Designing an antibody Fv against a helix-turn-helix transcriptional regulator

The target was a helix-turn-helix transcriptional regulator from Gammaproteobacteria, possibly a single domain of it: MVHISFSRNFKSANGISFNTWLINARLNQSLELLESTNLAVTEVSEKAGFSSEQIYRKHFVQKYGIAPKAWKKMFKSKSTR

The starting antibody Fv, numbered sequentially along each chain, was: VH: QVQLVQSGAEVKKPGSSVKVSCKASGGSISKFGISWVRQAPGQGLEWMGWIFPSVDETNYAQKFQGRVIITADESSNTAYMELNSLKSEDTAVYYCAKFDLRFFALRSGDGKGGLDIWGQGTMVTVSS VL: DIVLTQTPLSLPVSLGDQASISCRSSQSLLTFFGNNQLHWYLQKPGQSPKLLIYKASNRASGVPDRFSGSGSGTDFTLKISRVEAEDLGVYFCSQQLYFTPLTFGAGTKLELK

The predicted pose of the binder on its target:
Amino acid sequence: MVHISFSRNFKSANGISFNTWLINARLNQSLELLESTNLAVTEVSEKAGFSSEQIYRKHFVQKYGIAPKAWKKMFKSKSTR
Amino acid sequence: QVQLVQSGAEVKKPGSSVKVSCKASGGSISKFGISWVRQAPGQGLEWMGWIFPSVDETNYAQKFQGRVIITADESSNTAYMELNSLKSEDTAVYYCAKFDLRFFALRSGDGKGGLDIWGQGTMVTVSS
Amino acid sequence: DIVLTQTPLSLPVSLGDQASISCRSSQSLLTFFGNNQLHWYLQKPGQSPKLLIYKASNRASGVPDRFSGSGSGTDFTLKISRVEAEDLGVYFCSQQLYFTPLTFGAGTKLELK
Repeated sequence: MVHISFSRNFKSANGISFNTWLINARLNQSLELLESTNLAVTEVSEKAGFSSEQIYRKHFVQKYGIAPKAWKKMFKSKSTR
Repeated sequence: QVQLVQSGAEVKKPGSSVKVSCKASGGSISKFGISWVRQAPGQGLEWMGWIFPSVDETNYAQKFQGRVIITADESSNTAYMELNSLKSEDTAVYYCAKFDLRFFALRSGDGKGGLDIWGQGTMVTVSS
Repeated sequence: DIVLTQTPLSLPVSLGDQASISCRSSQSLLTFFGNNQLHWYLQKPGQSPKLLIYKASNRASGVPDRFSGSGSGTDFTLKISRVEAEDLGVYFCSQQLYFTPLTFGAGTKLELK
């Protein structure tokens, strides 16, 4: 009863489920790690809070249309200045 | 200042293949992406795929997966689109168009966006 | 794939009229970084499409200020304050949200009455 109410209230207030919101937040956080560090994709997935690199990669590709490694190659800073 | 010049019109038989070229000038294709878009006579625009030559990354529309091959040759500053197993419904004008990384999801919002430079188009006619 | 629905599909006008074209997206086109990935193109008869408006509201180089774009998320509008003969043709909206499949609206033909 109470947890059903939480899920319904969250979706009503935010337009998406809590699980979807959480996945999006983790994916967005991972972009910073990919762009600003030399961490391997495995390490990025862990620091972003995903249970495995495979799950991270699946969600990342679904949302952004390319793999995390490709994102890093395309958007990696040329200068740390 | 970037210009994209495409190869000339082609007439093809069903079952054959076509390879359209897209030569860039005024800038290096290593600095931007190339999308391929087609337009059947009297119809709208249909995206086929893109390539980002500098990172050797490609993406194809699901409709064309397995039939289209998009490549680039940085030494000749030319991108290519090859469409295999041609059918009469592949009769269309084929365009290449440039896009820049800065219009994707970057923190800075000062980049341009969209397909900002288009080739002149290549008519491909598929008839028996 | 993200579906873009343009209305109207045909827009007859007289020269000097104001024109308004709508594009509605099946998903929000607003990125995490605050940019709407919705673009407008004009294709004049016998020509390649040309970029008019990028990221919902920014005019491309050389585009007259009678063209304006507005909207956010899922609902977008292109306006022409005073239609000139050179503005006739087919207008397409398009999206490329991140690197997901690029899609186009069906087009709106701006033509003389």

Every structure and effect reported here came from a computational prediction rather than a measurement.

Round 1 tried heavy-chain E57D, and predicted binding dropped. The glutamate, in CDR-H2, had rested against target A70, whereas the aspartate variant could not be placed reliably. Aspartate keeps the charge but is one methylene shorter, so reach probably mattered here. The starting design remained the baseline.

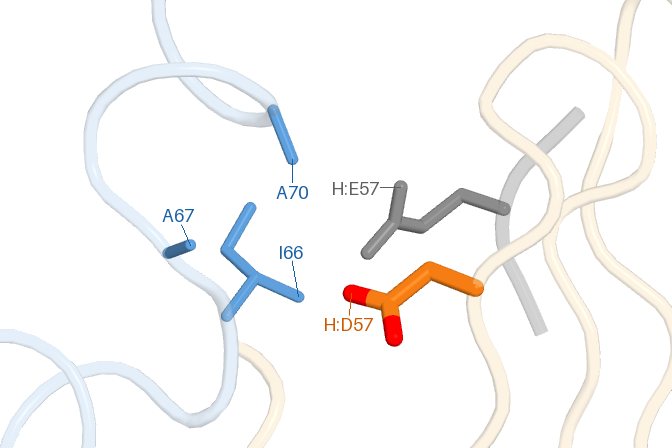
Heavy-chain E57D is shown with the old side chain in gray, the new one in orange, and target I66, A67 and A70 in blue. Each close-up shows one of several predicted models, with close polar atoms joined by dashes; the text counts only contacts that most of the models share.

In round 2, the binder with heavy-chain R107H roughly matched the baseline in predicted binding. The CDR-H3 arginine had lain against target E32 and formed a salt bridge with it, while histidine leaned on target E35 instead. Either the salt bridge contributed little or the new contact made up for it. The substitution was not kept.

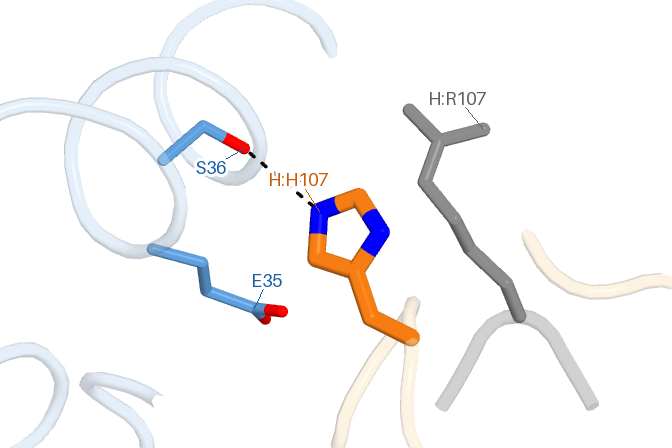
Heavy-chain R107H is shown with target E35 and S36, the old binder overlaid on the new pose.

Round 3 introduced heavy-chain V55E, giving a binder predicted to be looser than the baseline. This CDR-H2 valine had touched target K73 and M74, with a backbone hydrogen bond to K73. The variant had no dependable pose and was dropped. Despite the nearby lysine, the site seemed to prefer nonpolar packing to a negative charge.

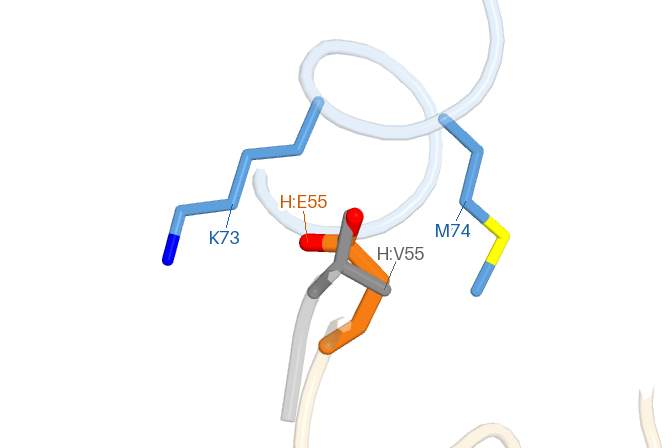
Heavy-chain V55E is shown with target K73 and M74.

Upon heavy-chain L101Y in round 4, the complex was predicted to form more readily. Both leucine and tyrosine at this CDR-H3 position sat against target M74 and F75. The partners were unchanged, but an aromatic ring may have fitted the methionine and phenylalanine more fully. This variant became the baseline.

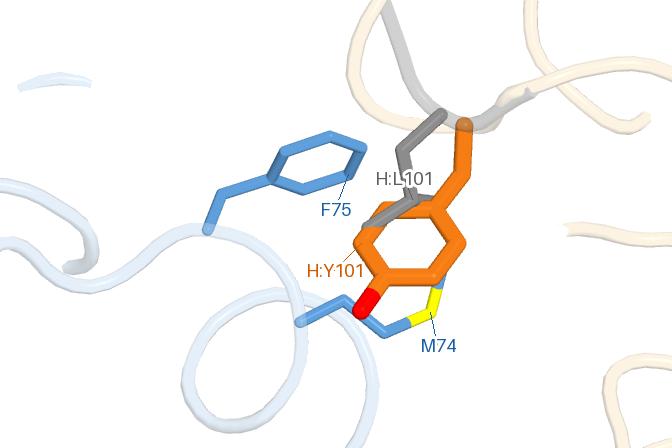
Heavy-chain L101Y is shown with target M74 and F75.

Given heavy-chain Y101L and S108G and light-chain T31S in round 5, the complex was expected to be less stable. The restored leucine only brushed target F75, where tyrosine had covered both M74 and F75. The other two positions, in CDR-H3 and CDR-L1, made no consistent contact before or after. Together with round 4, this pointed to the lost ring as the likely cause, and the baseline stood.

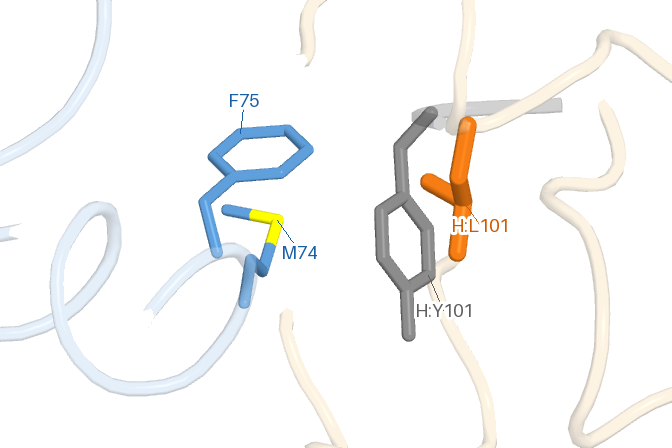
Heavy-chain Y101L is shown with target M74 and F75.

With heavy-chain F52L and R102F and light-chain F99R in round 6, the binder was predicted to hold the target far less firmly. Heavy-chain F52 in CDR-H2 had contacted target M74, and heavy-chain R102 in CDR-H3 had grazed target F75. Light-chain F99 in CDR-L3 had nestled among target G65, I66, W71, M74 and F75, its backbone hydrogen-bonded to that of target Y64. The variant could not be positioned with confidence and was discarded. A charge in that nonpolar pocket was a plausible cause, though not an isolated one.

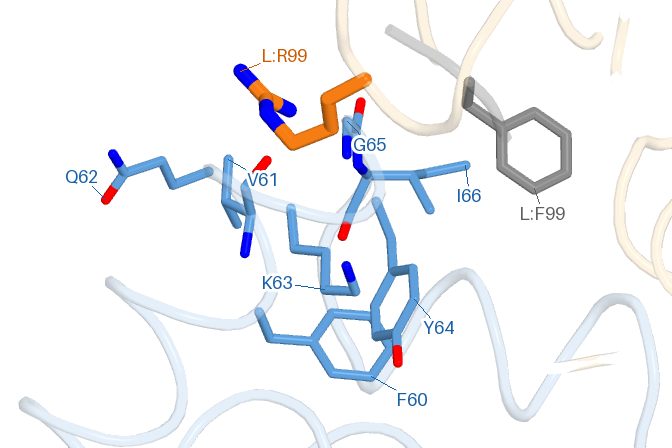
Light-chain F99R is overlaid on the earlier design's pose, with target residues including Y64, G65 and I66.

Round 7 tried heavy-chain R107E with light-chain F32G and F99L, and modelled binding fell steeply. No trustworthy pose emerged. The first substitution reversed the charge that had paired with target E32, the second removed a CDR-L1 ring from target N28, and the third put a smaller, nonaromatic side chain at the pocket position. Any of these could have hurt, and none was kept.

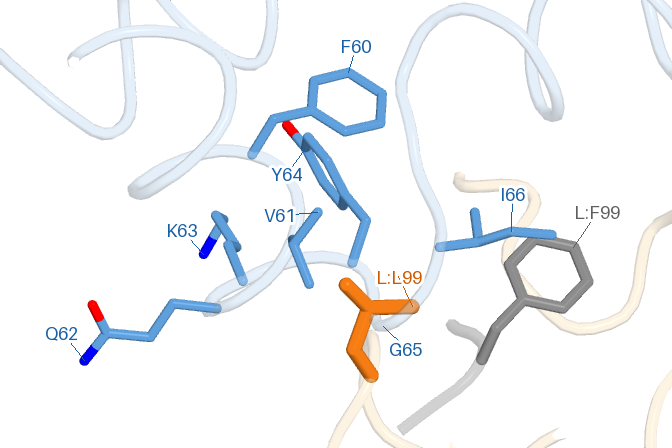
Light-chain F99L is overlaid on the earlier design's pose, with target residues including Y64, G65 and I66.

In round 8, the binder with heavy-chain R107K and light-chain F32L and Y98L fell far short of the baseline in predicted binding. The original residues had met target E32, N28, and the K63 and Y64 pair, respectively, while the variant's placement was uncertain. Lysine preserved the charge, and histidine had been tolerated there, so suspicion fell on the rings lost from CDR-L1 and CDR-L3. The baseline was unchanged.

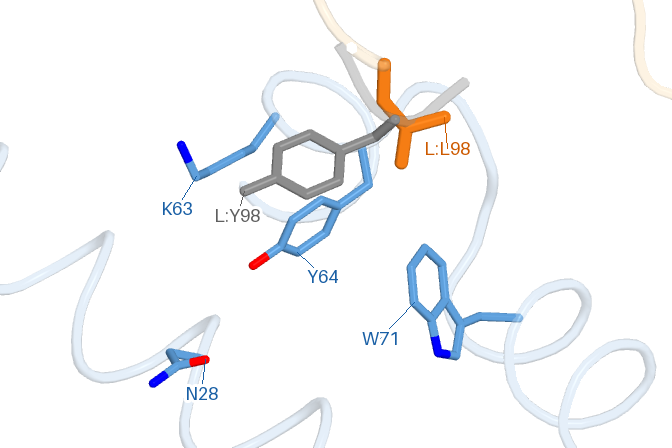
Light-chain Y98L is shown with target N28, K63, Y64 and W71.

Round 9 combined heavy-chain V55I, R102W and L106M, giving predicted binding about on par with the baseline. Isoleucine preserved the contacts with target K73 and M74, and tryptophan settled against target F75, which arginine had hardly reached. In CDR-H3, methionine replaced a leucine that lacked steady contact, touching target E32 and making a backbone hydrogen bond to target E35. The added contacts did not explain the flat result, and the set was not carried forward.

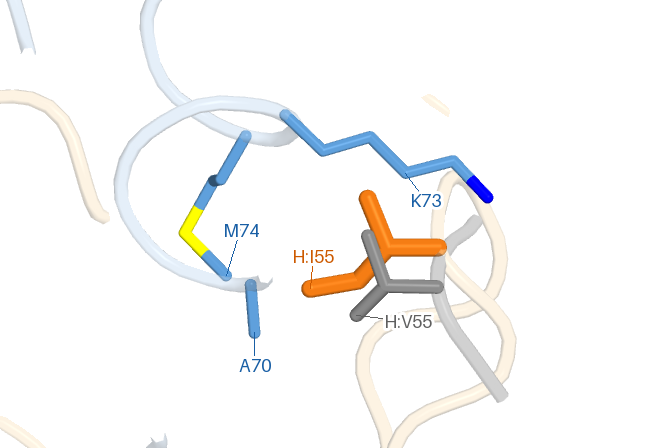
Heavy-chain V55I is shown with target A70, K73 and M74.

Upon light-chain F99H in round 10, the complex was predicted to form far less readily, and the variant was rejected. Phenylalanine had filled the pocket around target I66, W71, M74 and F75, but histidine gave no reliable arrangement. This lone substitution suggested that the pocket needed a hydrophobic ring, for which a smaller, polar one could not stand in.

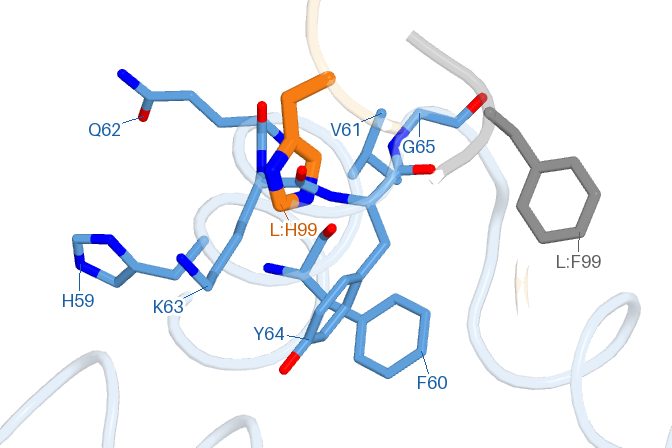
Light-chain F99H is overlaid on the earlier design's pose, with target residues including K63, Y64 and G65.

Once the binder acquired heavy-chain F52I, A105S and G113A in round 11, the complex was expected to be more stable. Isoleucine maintained the contact with target M74. In CDR-H3, serine hydrogen-bonded to target E35 and touched target F75, where the baseline's alanine had no lasting partner. Neighboring heavy-chain L106 gained contact with target L31, while heavy-chain position 113 remained unengaged. A hydroxyl suits a glutamate partner and may have helped, although its share was not isolated. All three substitutions entered the baseline.

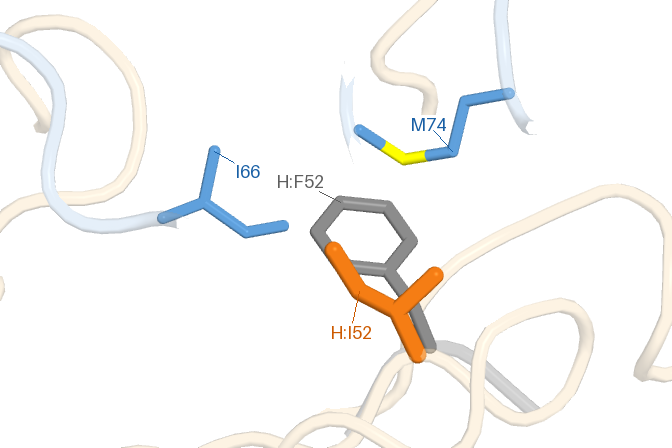
Heavy-chain F52I is shown with target I66 and M74.

With heavy-chain S30F and E57T and light-chain F99I in round 12, the modelled hold on the target was far weaker. Heavy-chain position 30, in CDR-H1, made no steady contact either way. Threonine only skimmed target I66 and A70, where glutamate had packed. Isoleucine lost the backbone hydrogen bond and pocket packing, merely grazing target Y64 and M74, although light-chain Y98 picked up target K63. The losses were consistent with rounds 1 and 10, and the variant was set aside.

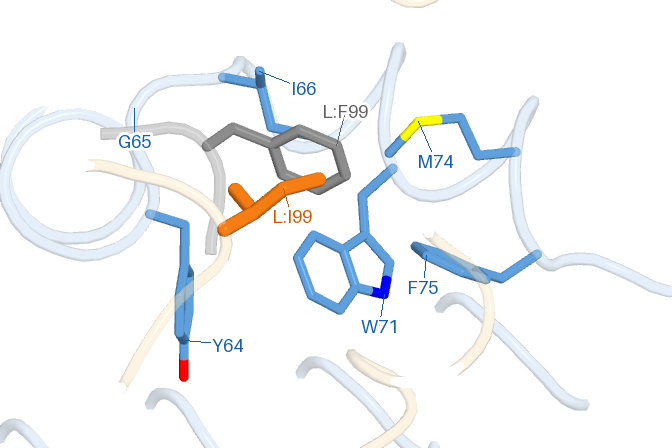
Light-chain F99I is shown with target Y64, G65, I66, W71, M74 and F75.

Round 13 tried heavy-chain F103T and L106V with light-chain Q37Y, and predicted binding rose. Valine, like the baseline's leucine, lay against target L31, E32 and E35, with a backbone hydrogen bond to E35. The other two positions, in CDR-H3 and CDR-L1, had no consistent contact in either form. The contacts therefore left the gain unexplained. All three substitutions were carried forward.

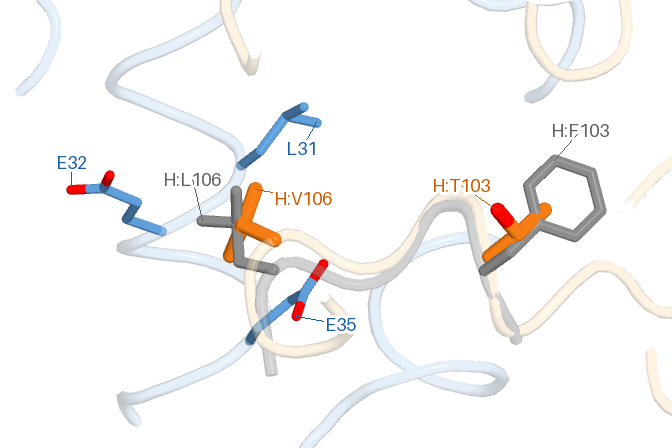
Heavy-chain L106V and F103T are shown with target L31, E32 and E35.

In round 14, the binder with heavy-chain S105L and V106K and light-chain F99H was predicted to underperform the baseline by a wide margin. It had no convincing pose and was not kept. Leucine removed the hydroxyl available to target E35, and lysine replaced a compact side chain beside target L31, E32 and E35. Their effects were hard to judge, since the histidine alone had caused a large loss in round 10.

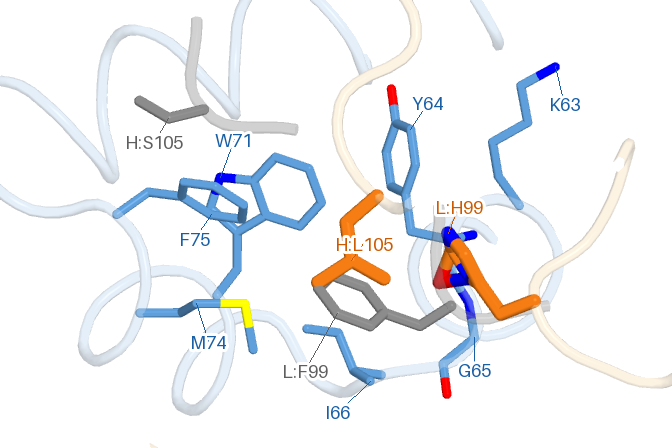
Light-chain F99H and heavy-chain S105L are shown with target residues including Y64, I66, W71, M74 and F75.

Round 15 made heavy-chain I52F, Y101L and V106L, giving a binder predicted to be far looser than the baseline. Each position kept its partners, but contacts disappeared elsewhere in CDR-H2. Heavy-chain S54 lost its backbone hydrogen bond to target K73, and heavy-chain V55 and E57 drew away from target A70 and I66, respectively. The replaced side chains may together have helped seat that loop, and the baseline was retained.

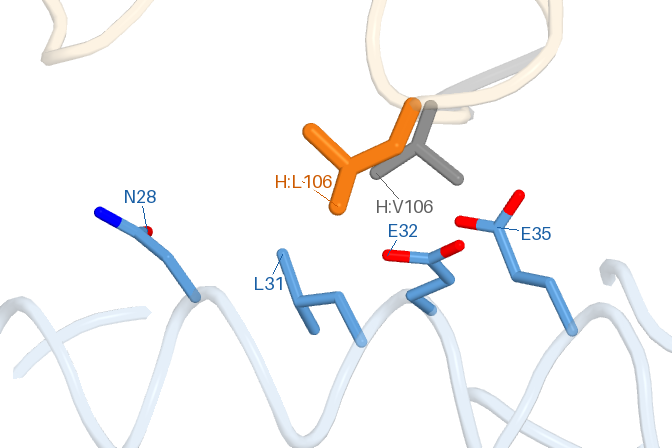
Heavy-chain V106L is shown with target N28, L31, E32 and E35.

The best design came from round 13 and carried heavy-chain F52I, L101Y, F103T, A105S, L106V and G113A with light-chain Q37Y. Its interface was modelled with confidence, and its predicted binding was far better than at the start.

Its sequence was: VH: QVQLVQSGAEVKKPGSSVKVSCKASGGSISKFGISWVRQAPGQGLEWMGWIIPSVDETNYAQKFQGRVIITADESSNTAYMELNSLKSEDTAVYYCAKFDYRTFSVRSGDGKAGLDIWGQGTMVTVSS VL: DIVLTQTPLSLPVSLGDQASISCRSSQSLLTFFGNNYLHWYLQKPGQSPKLLIYKASNRASGVPDRFSGSGSGTDFTLKISRVEAEDLGVYFCSQQLYFTPLTFGAGTKLELK

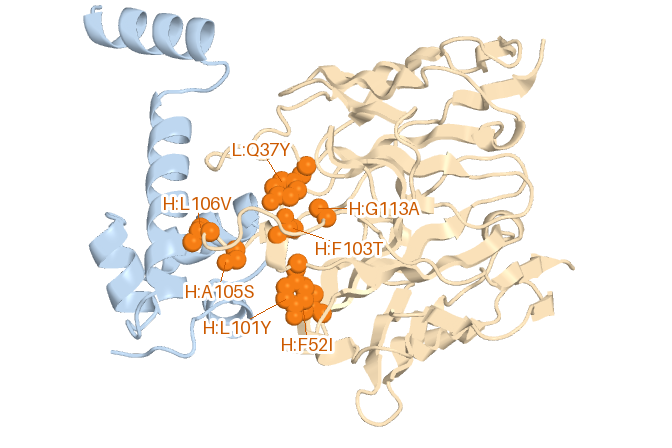
The whole final complex is shown with the target in pale blue, the binder in pale orange, and side chains that differ from the start as orange spheres.

Overall, the predictions favored aromatic packing on the target's nonpolar patch of I66, W71, M74 and F75. The clearest preferences were phenylalanine at light-chain position 99 and tyrosine at heavy-chain position 101. Beside them, heavy-chain position 55 suited a branched nonpolar residue, and heavy-chain position 57 the full length of glutamate. Less certainly, because they were changed only in groups, the predictions favored heavy-chain I52 against target M74, heavy-chain S105 and V106 along the target helix bearing L31, E32 and E35, and rings at light-chain positions 32 and 98 against target N28 and Y64.

The salt bridge to target E32 appeared dispensable, and heavy-chain R107 ended up hydrogen-bonded to target S77 instead. The predictions argued against putting a negative charge at heavy-chain position 55, shortening heavy-chain E57, returning heavy-chain Y101 to leucine and, above all, replacing light-chain F99, since every variant without it fared far worse.